Editing a minibinder against a Rhizoctonia solani lectin domain

The binder covered a surface made mostly of loops, with some strand and helix, on a ricin B lectin domain-containing protein from Rhizoctonia solani. All structures and binding outcomes described here were computed, and none came from an assay.

Target sequence: MDFKGIFKISCVEDNLSLHAPMGAGPDFPGPSLECVPEHSQYTAFRVNKLGDDKYEIVSAQFSDYVISYLGHYTPVGDLPFLLQMMPKSWEDYGKDKVYTEWAIEQAGSGEYNIRAASGPGDQYWTLHEGSHRHIKLDGLKGANSQKWRLVWVHDE

Starting binder, 88 residues: SKEEDANRTPEEAEELKQLIIRAAERLIQLIEEYEGYAEIFDAAVKAGDKAKADDADDLLIITAVHIATYINPLEGFIEKYTNWLEAQ

The predicted pose of the binder on its target:
Amino acid sequence: MDFKGIFKISCVEDNLSLHAPMGAGPDFPGPSLECVPEHSQYTAFRVNKLGDDKYEIVSAQFSDYVISYLGHYTPVGDLPFLLQMMPKSWEDYGKDKVYTEWAIEQAGSGEYNIRAASGPGDQYWTLHEGSHRHIKLDGLKGANSQKWRLVWVHDE
Amino acid sequence: SKEEDANRTPEEAEELKQLIIRAAERLIQLIEEYEGYAEIFDAAVKAGDKAKADDADDLLIITAVHIATYINPLEGFIEKYTNWLEAQ
Repeated sequence: MDFKGIFKISCVEDNLSLHAPMGAGPDFPGPSLECVPEHSQYTAFRVNKLGDDKYEIVSAQFSDYVISYLGHYTPVGDLPFLLQMMPKSWEDYGKDKVYTEWAIEQAGSGEYNIRAASGPGDQYWTLHEGSHRHIKLDGLKGANSQKWRLVWVHDE
Repeated sequence: SKEEDANRTPEEAEELKQLIIRAAERLIQLIEEYEGYAEIFDAAVKAGDKAKADDADDLLIITAVHIATYINPLEGFIEKYTNWLEAQ
């Protein structure tokens, strides 16, 4: 199945909507993505196929910002990668260190696992447990926190 | 590349400089936040309040990740800006 157009994305766990928080300064990377209650107004994303079963996912409101993770030098082992909204211009500054390519894989009826398709990890979008609902990359566990719904809204 | 960096306009270079300044300011703020969460964690452990300690630990991990991820783009911005400066 090929994804194209504007989607709302939600995590199966607690049925929470993926949110690109508004108010990230236009001159610097946006905040970490988070999940919020479905009634939240601003939760739409453009999904663009790049070829080779890879996708780029762009904020519908902040079209210069893409869902990404930073490959970073970590002097202290096992910090997780977090999903962040990054400006496309930032890719130009550290392309080998900013990763924006995703694979969308069937995980159930209308449910998907979303995996990093580039960079240092073969890891999946995982909604963090607890009161802080950021999205991290983690190994595949078959958990609802790793299952995502993509609901088509419209083209362009 | 050094050539691409050197070919920036002065206006583009000024924008890059401002990104460096803003990144540094945010990094200072994140370090202060980390210290604040560490105090909350320590106090919760002392009080035997496991739920509050676990919550603070999550915030420590999140903040540490943000600190690490902001260092990477700051390094890249500084490299590009200094390459432009050297070419002037």

The binder's third helix ran from target H128, H132 and H134, across a nonpolar patch at target L79, P80 and L82, to the aromatic target residues F28, W90 and Y93. Its second helix met target D27 and F28. Each mutant was made from the running best and compared with it.

1. With Y70H and K80Y, the mutant ranked about level with the start, which remained the running best. Binder residue 70 exchanged target F28 for a hydrogen bond to target Y93, while binder residue 80 moved from that tyrosine to target G94 and K95. The pose shifted, and gains and losses may have cancelled.

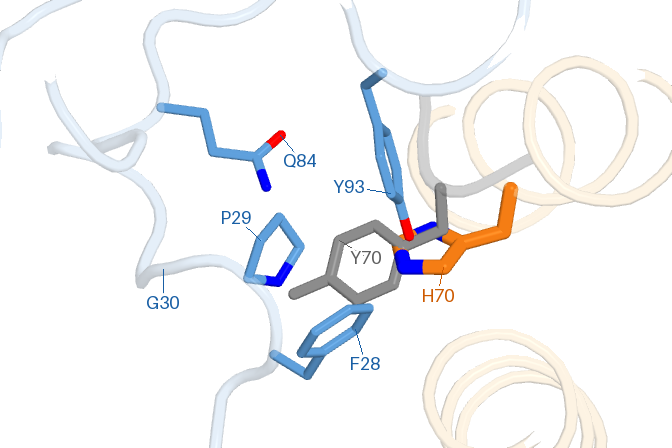
Y70H with target F28, P29 and Y93, showing the old side chain in gray, the new in orange and target residues in blue. Here and below, any dashes link polar atoms that lie close in one sampled model; the discussion ignores those that don't recur across predictions.

2. V65Y weakened predicted binding and was dropped. Valine had rested against target L79 and L82. Tyrosine hydrogen-bonded to the backbone of target L82 and reached target Q84, but left L79, suggesting that a compact side chain suited this nonpolar patch better.

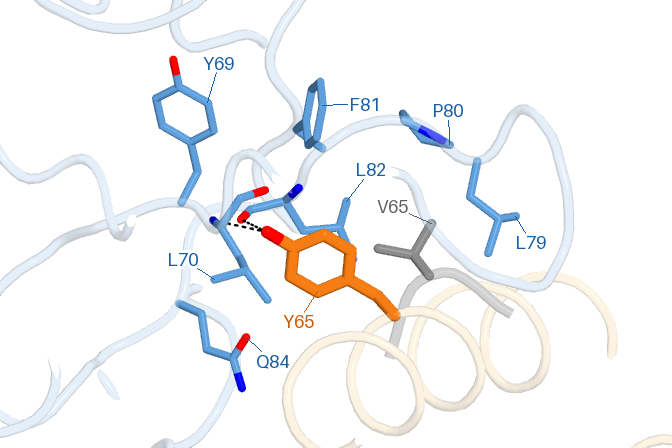
V65Y with target L79, P80, L82 and Q84.

3. R8K ranked higher and became the running best. Neither side chain at this binder loop position touched the target steadily. Elsewhere, binder R22 gained target F28 and binder Y70 gained target W90, while other contacts lapsed. The contacts offered no clear explanation for the gain.

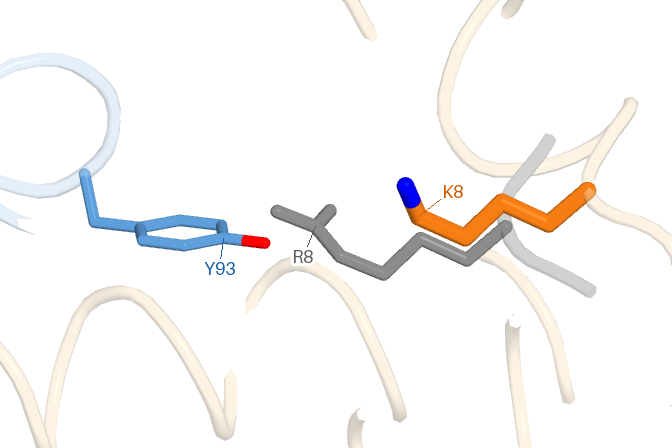
R8K with target Y93.

4. The predicted effect of A68K was negative, so alanine stayed. In the third helix it had sat against target Y73, whereas lysine only grazed target V76 and L79. A long, charged chain was probably a poor substitute for a methyl group beside an aromatic ring.

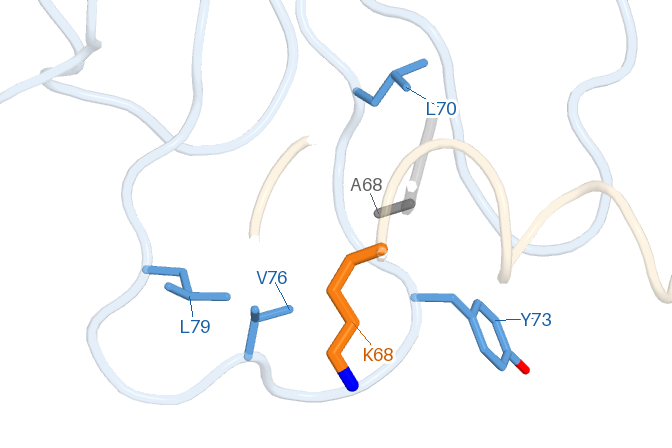
A68K with target Y73, V76 and L79.

5. P73E with K80E ranked far lower and was discarded. Binder P73 and K80 had touched target W90 and Y93, respectively, but the mutant could not be placed reliably. Carboxylates may have been unwelcome beside these rings and the acidic target D92, though neither edit could be blamed alone.

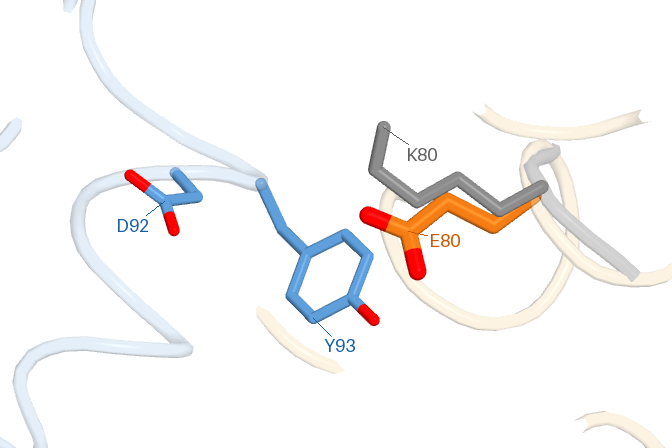
K80E, overlaid on the earlier design's pose, with target D92 and Y93.

6. I62Y made predicted binding much weaker and was rejected. Isoleucine had contacted target H134. Tyrosine instead met target L82 and hydrogen-bonded to target H128, while binder R22 and R26 lost target F28 and binder D55 lost its packing against target H132. The large ring may have disturbed the wider fit by more than a hydrogen bond could repay.

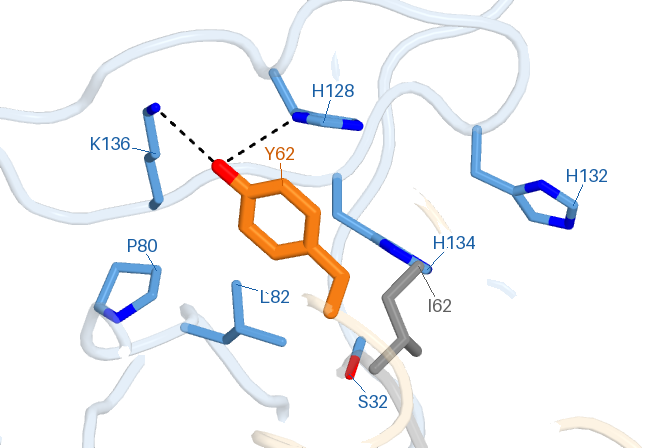
I62Y with target L82, H128 and H134.

7. N72Y was predicted to be tolerated, leaving the running best unchanged. Asparagine had touched target L70 and hydrogen-bonded to target K97, whereas tyrosine simply lay against that lysine. The hydrogen bond therefore seemed dispensable.

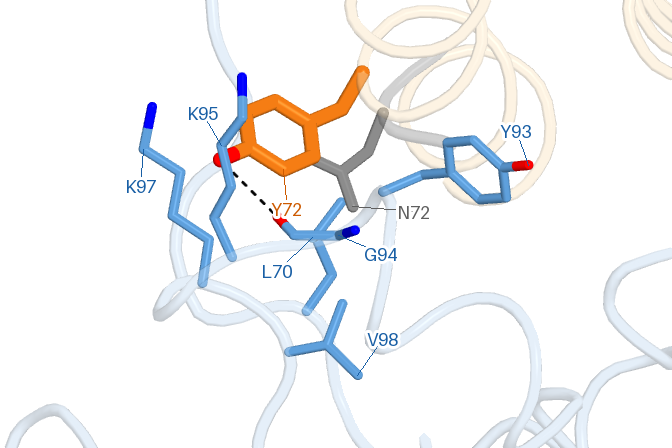
N72Y with target L70 and K97.

8. Together, L59F and I62R were predicted to be severely damaging, and neither was kept. The original side chains had met target H132 and H134, respectively, and the mutant had no dependable pose. Losing I62 was a plausible cause, given I62Y, but this pair did not separate the effects.

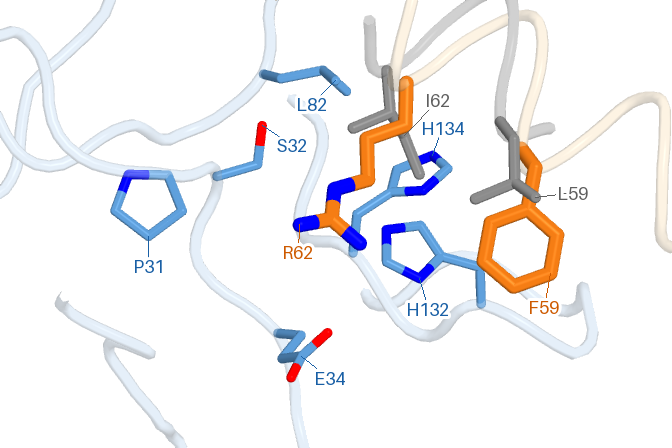
I62R and L59F with target L82, H132 and H134.

9. V65L ranked far lower and was set aside. Valine had nestled among target Y73, L79 and L82, while leucine left the binder's placement uncertain. Since tyrosine had also done poorly, the site seemed to need valine's short, branched shape, and hydrophobicity alone was apparently not enough.

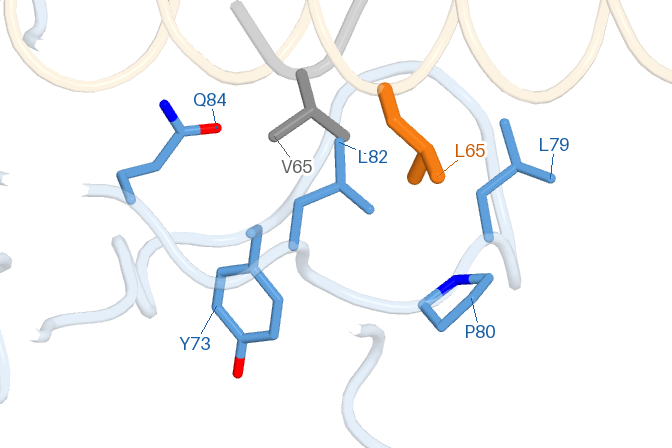
V65L with target Y73, L79 and L82.

10. R22E left predicted binding about the same and was not adopted. This charge reversal in the second helix removed a salt bridge to target D27 but preserved contact with target F28. The bridge apparently contributed little, as is common when water competes for surface charges.

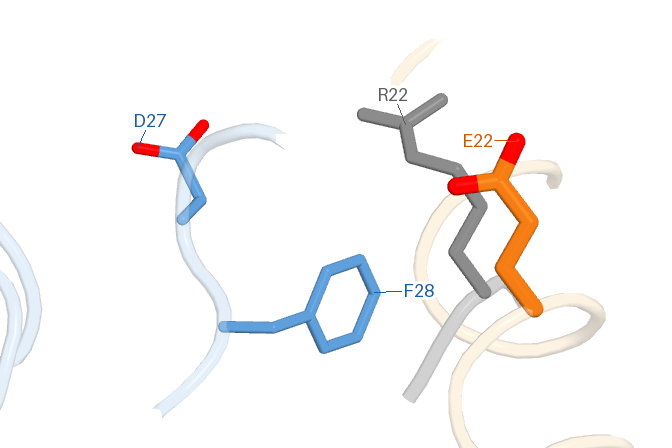
R22E with target D27 and F28.

11. L59P ranked lower, and leucine was retained. Proline still touched target H132, but the pose shifted, and binder D55 lost its hydrogen bond to target S131. Proline lacks the backbone NH used in helical hydrogen bonding, so it may have distorted this stretch of the third helix.

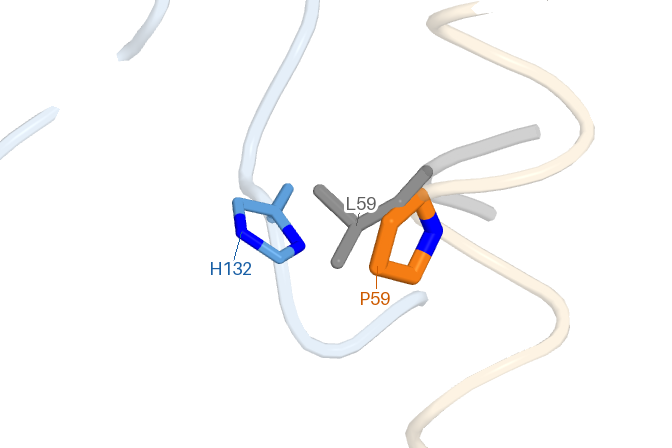
L59P with target H132.

12. T69Y had a negative predicted effect and was dropped. Threonine had hydrogen-bonded to target Q84 and touched target P29 and M86. Tyrosine stayed against Q84 without that bond, reaching target L70 and bonding to the backbone of target L82. The smaller polar side chain seemed to fit better.

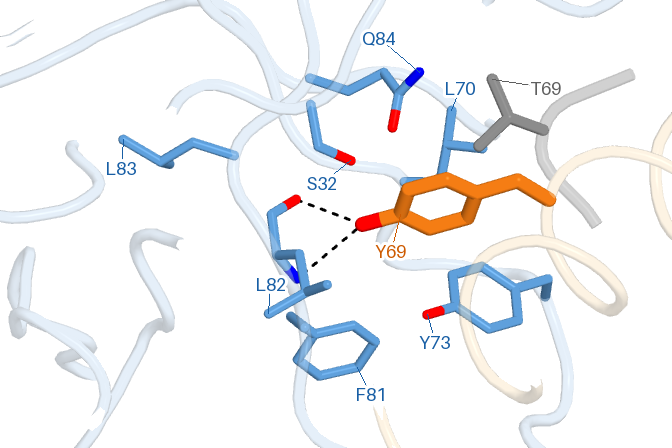
T69Y with target L70, L82 and Q84.

13. Y70V made little difference to the ranking, so the running best stood. Tyrosine had touched target F28, P29 and W90 and hydrogen-bonded to the P29 backbone. Valine kept only target F28, suggesting that modest nonpolar contact sufficed here.

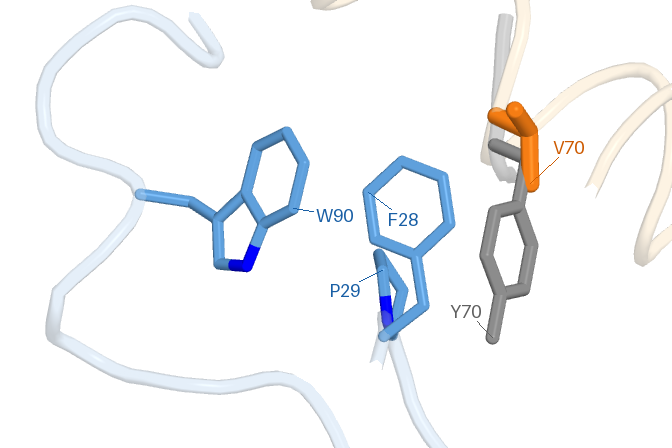
Y70V with target F28, P29 and W90.

14. H66R with F77M strengthened predicted binding, and both were carried forward. Histidine had hydrogen-bonded to the backbone of target G30, whereas arginine only brushed that loop. Methionine kept phenylalanine's contact with target Y93 and exchanged target W90 for F28. Binder R26 also gained a salt bridge to target D27. Flexible methionine may have suited the aromatic cluster, but neither edit was tested alone.

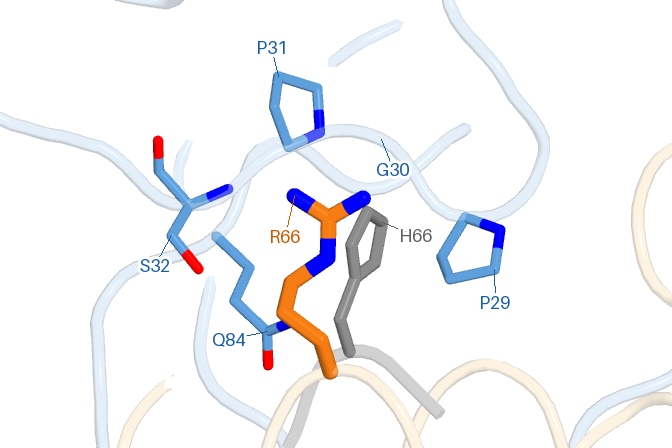
H66R with target G30, P31, S32 and Q84.

15. P73F was predicted to be advantageous and joined the running best. Proline had touched target F28, W90 and Y93. Phenylalanine gave up F28, kept W90 and Y93, and extended to target M86, G94 and V98. Its ring probably filled this largely nonpolar site more fully, and removing proline may also have steadied the helix.

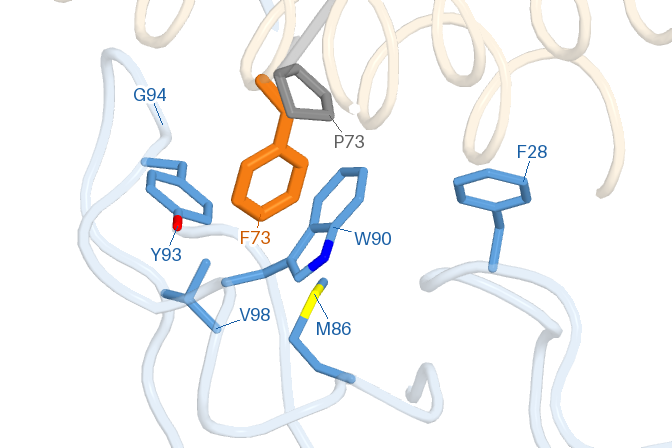
P73F with target M86, W90, Y93 and V98.

16. The L59Y mutant ranked alongside the running best and did not replace it. Tyrosine lay against target H132 as leucine had. Unlike proline, both are compatible with a regular helix, which may have mattered more here than size.

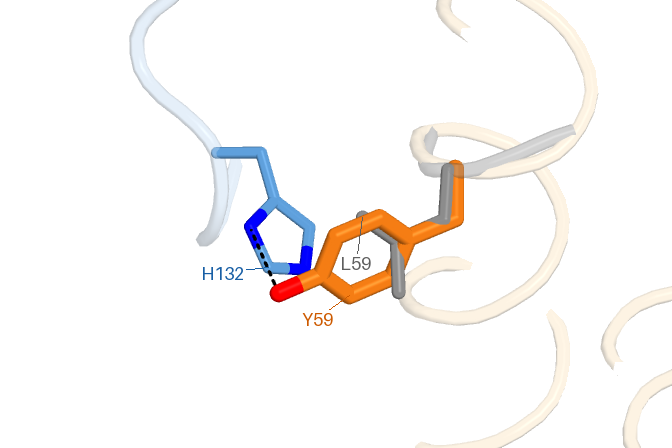
L59Y with target H132.

17. D58E with N72V ranked higher and became the running best. Aspartate had hydrogen-bonded to target H128, while the longer glutamate bonded to the backbone of target S131 and H132. Valine gave up asparagine's bonds to the backbone of target K95 and D96 and settled against target L70, Y73 and K97. Either the longer polar reach or the nonpolar packing could have helped, as the edits came together.

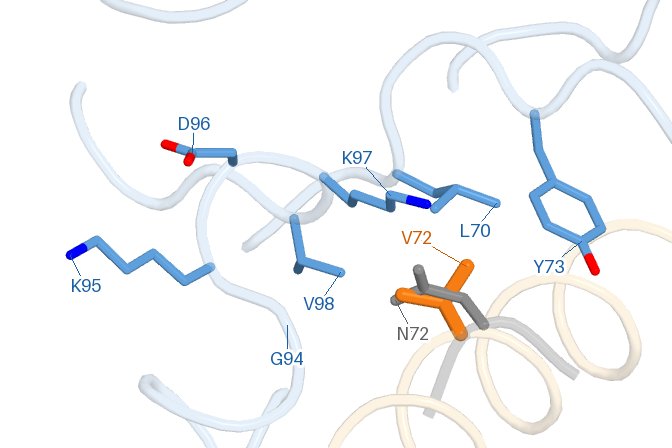
N72V with target L70, Y73, K95, D96 and K97.

The overall best design carried R8K, D58E, H66R, N72V, P73F and F77M. It ranked far above the start, and its interface was predicted with confidence.

Final binder: SKEEDANKTPEEAEELKQLIIRAAERLIQLIEEYEGYAEIFDAAVKAGDKAKADDADELLIITAVRIATYIVFLEGMIEKYTNWLEAQ

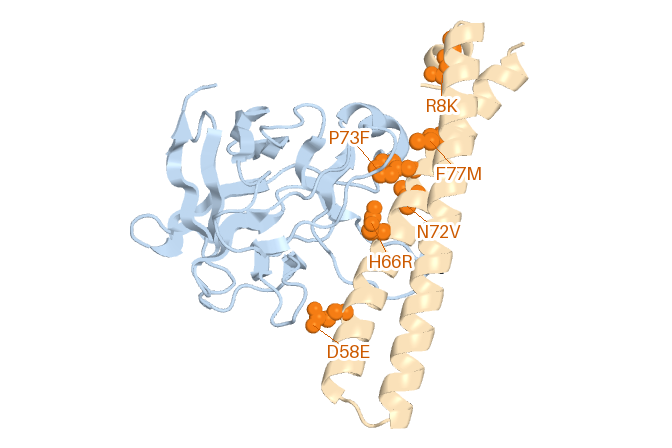
The final complex, with the target pale blue, the binder pale orange and side chains that differ from the start as orange spheres.

For this target, the predictions favored a long helix with compact side chains at its centre: binder I62 against target H134, binder V65 against target P80 and L82, binder A68 against target Y73, and binder T69 bonded to target Q84. Toward one end, they favored hydrogen-bond acceptors, binder D55 and E58, facing target S131 and H132. Toward the other, they favored an aromatic ring at binder position 73 beside target W90 and Y93, accompanied by nonpolar binder V72 and M77. Support for binder E58, R66, V72 and M77 came only from paired edits, and D55 was never varied.

Binder positions 22, 59 and 70 allowed some variety. The predictions argued against proline at binder position 59, paired glutamates at 73 and 80, and larger side chains at 62, 65, 68 or 69, even where these offered a new hydrogen bond.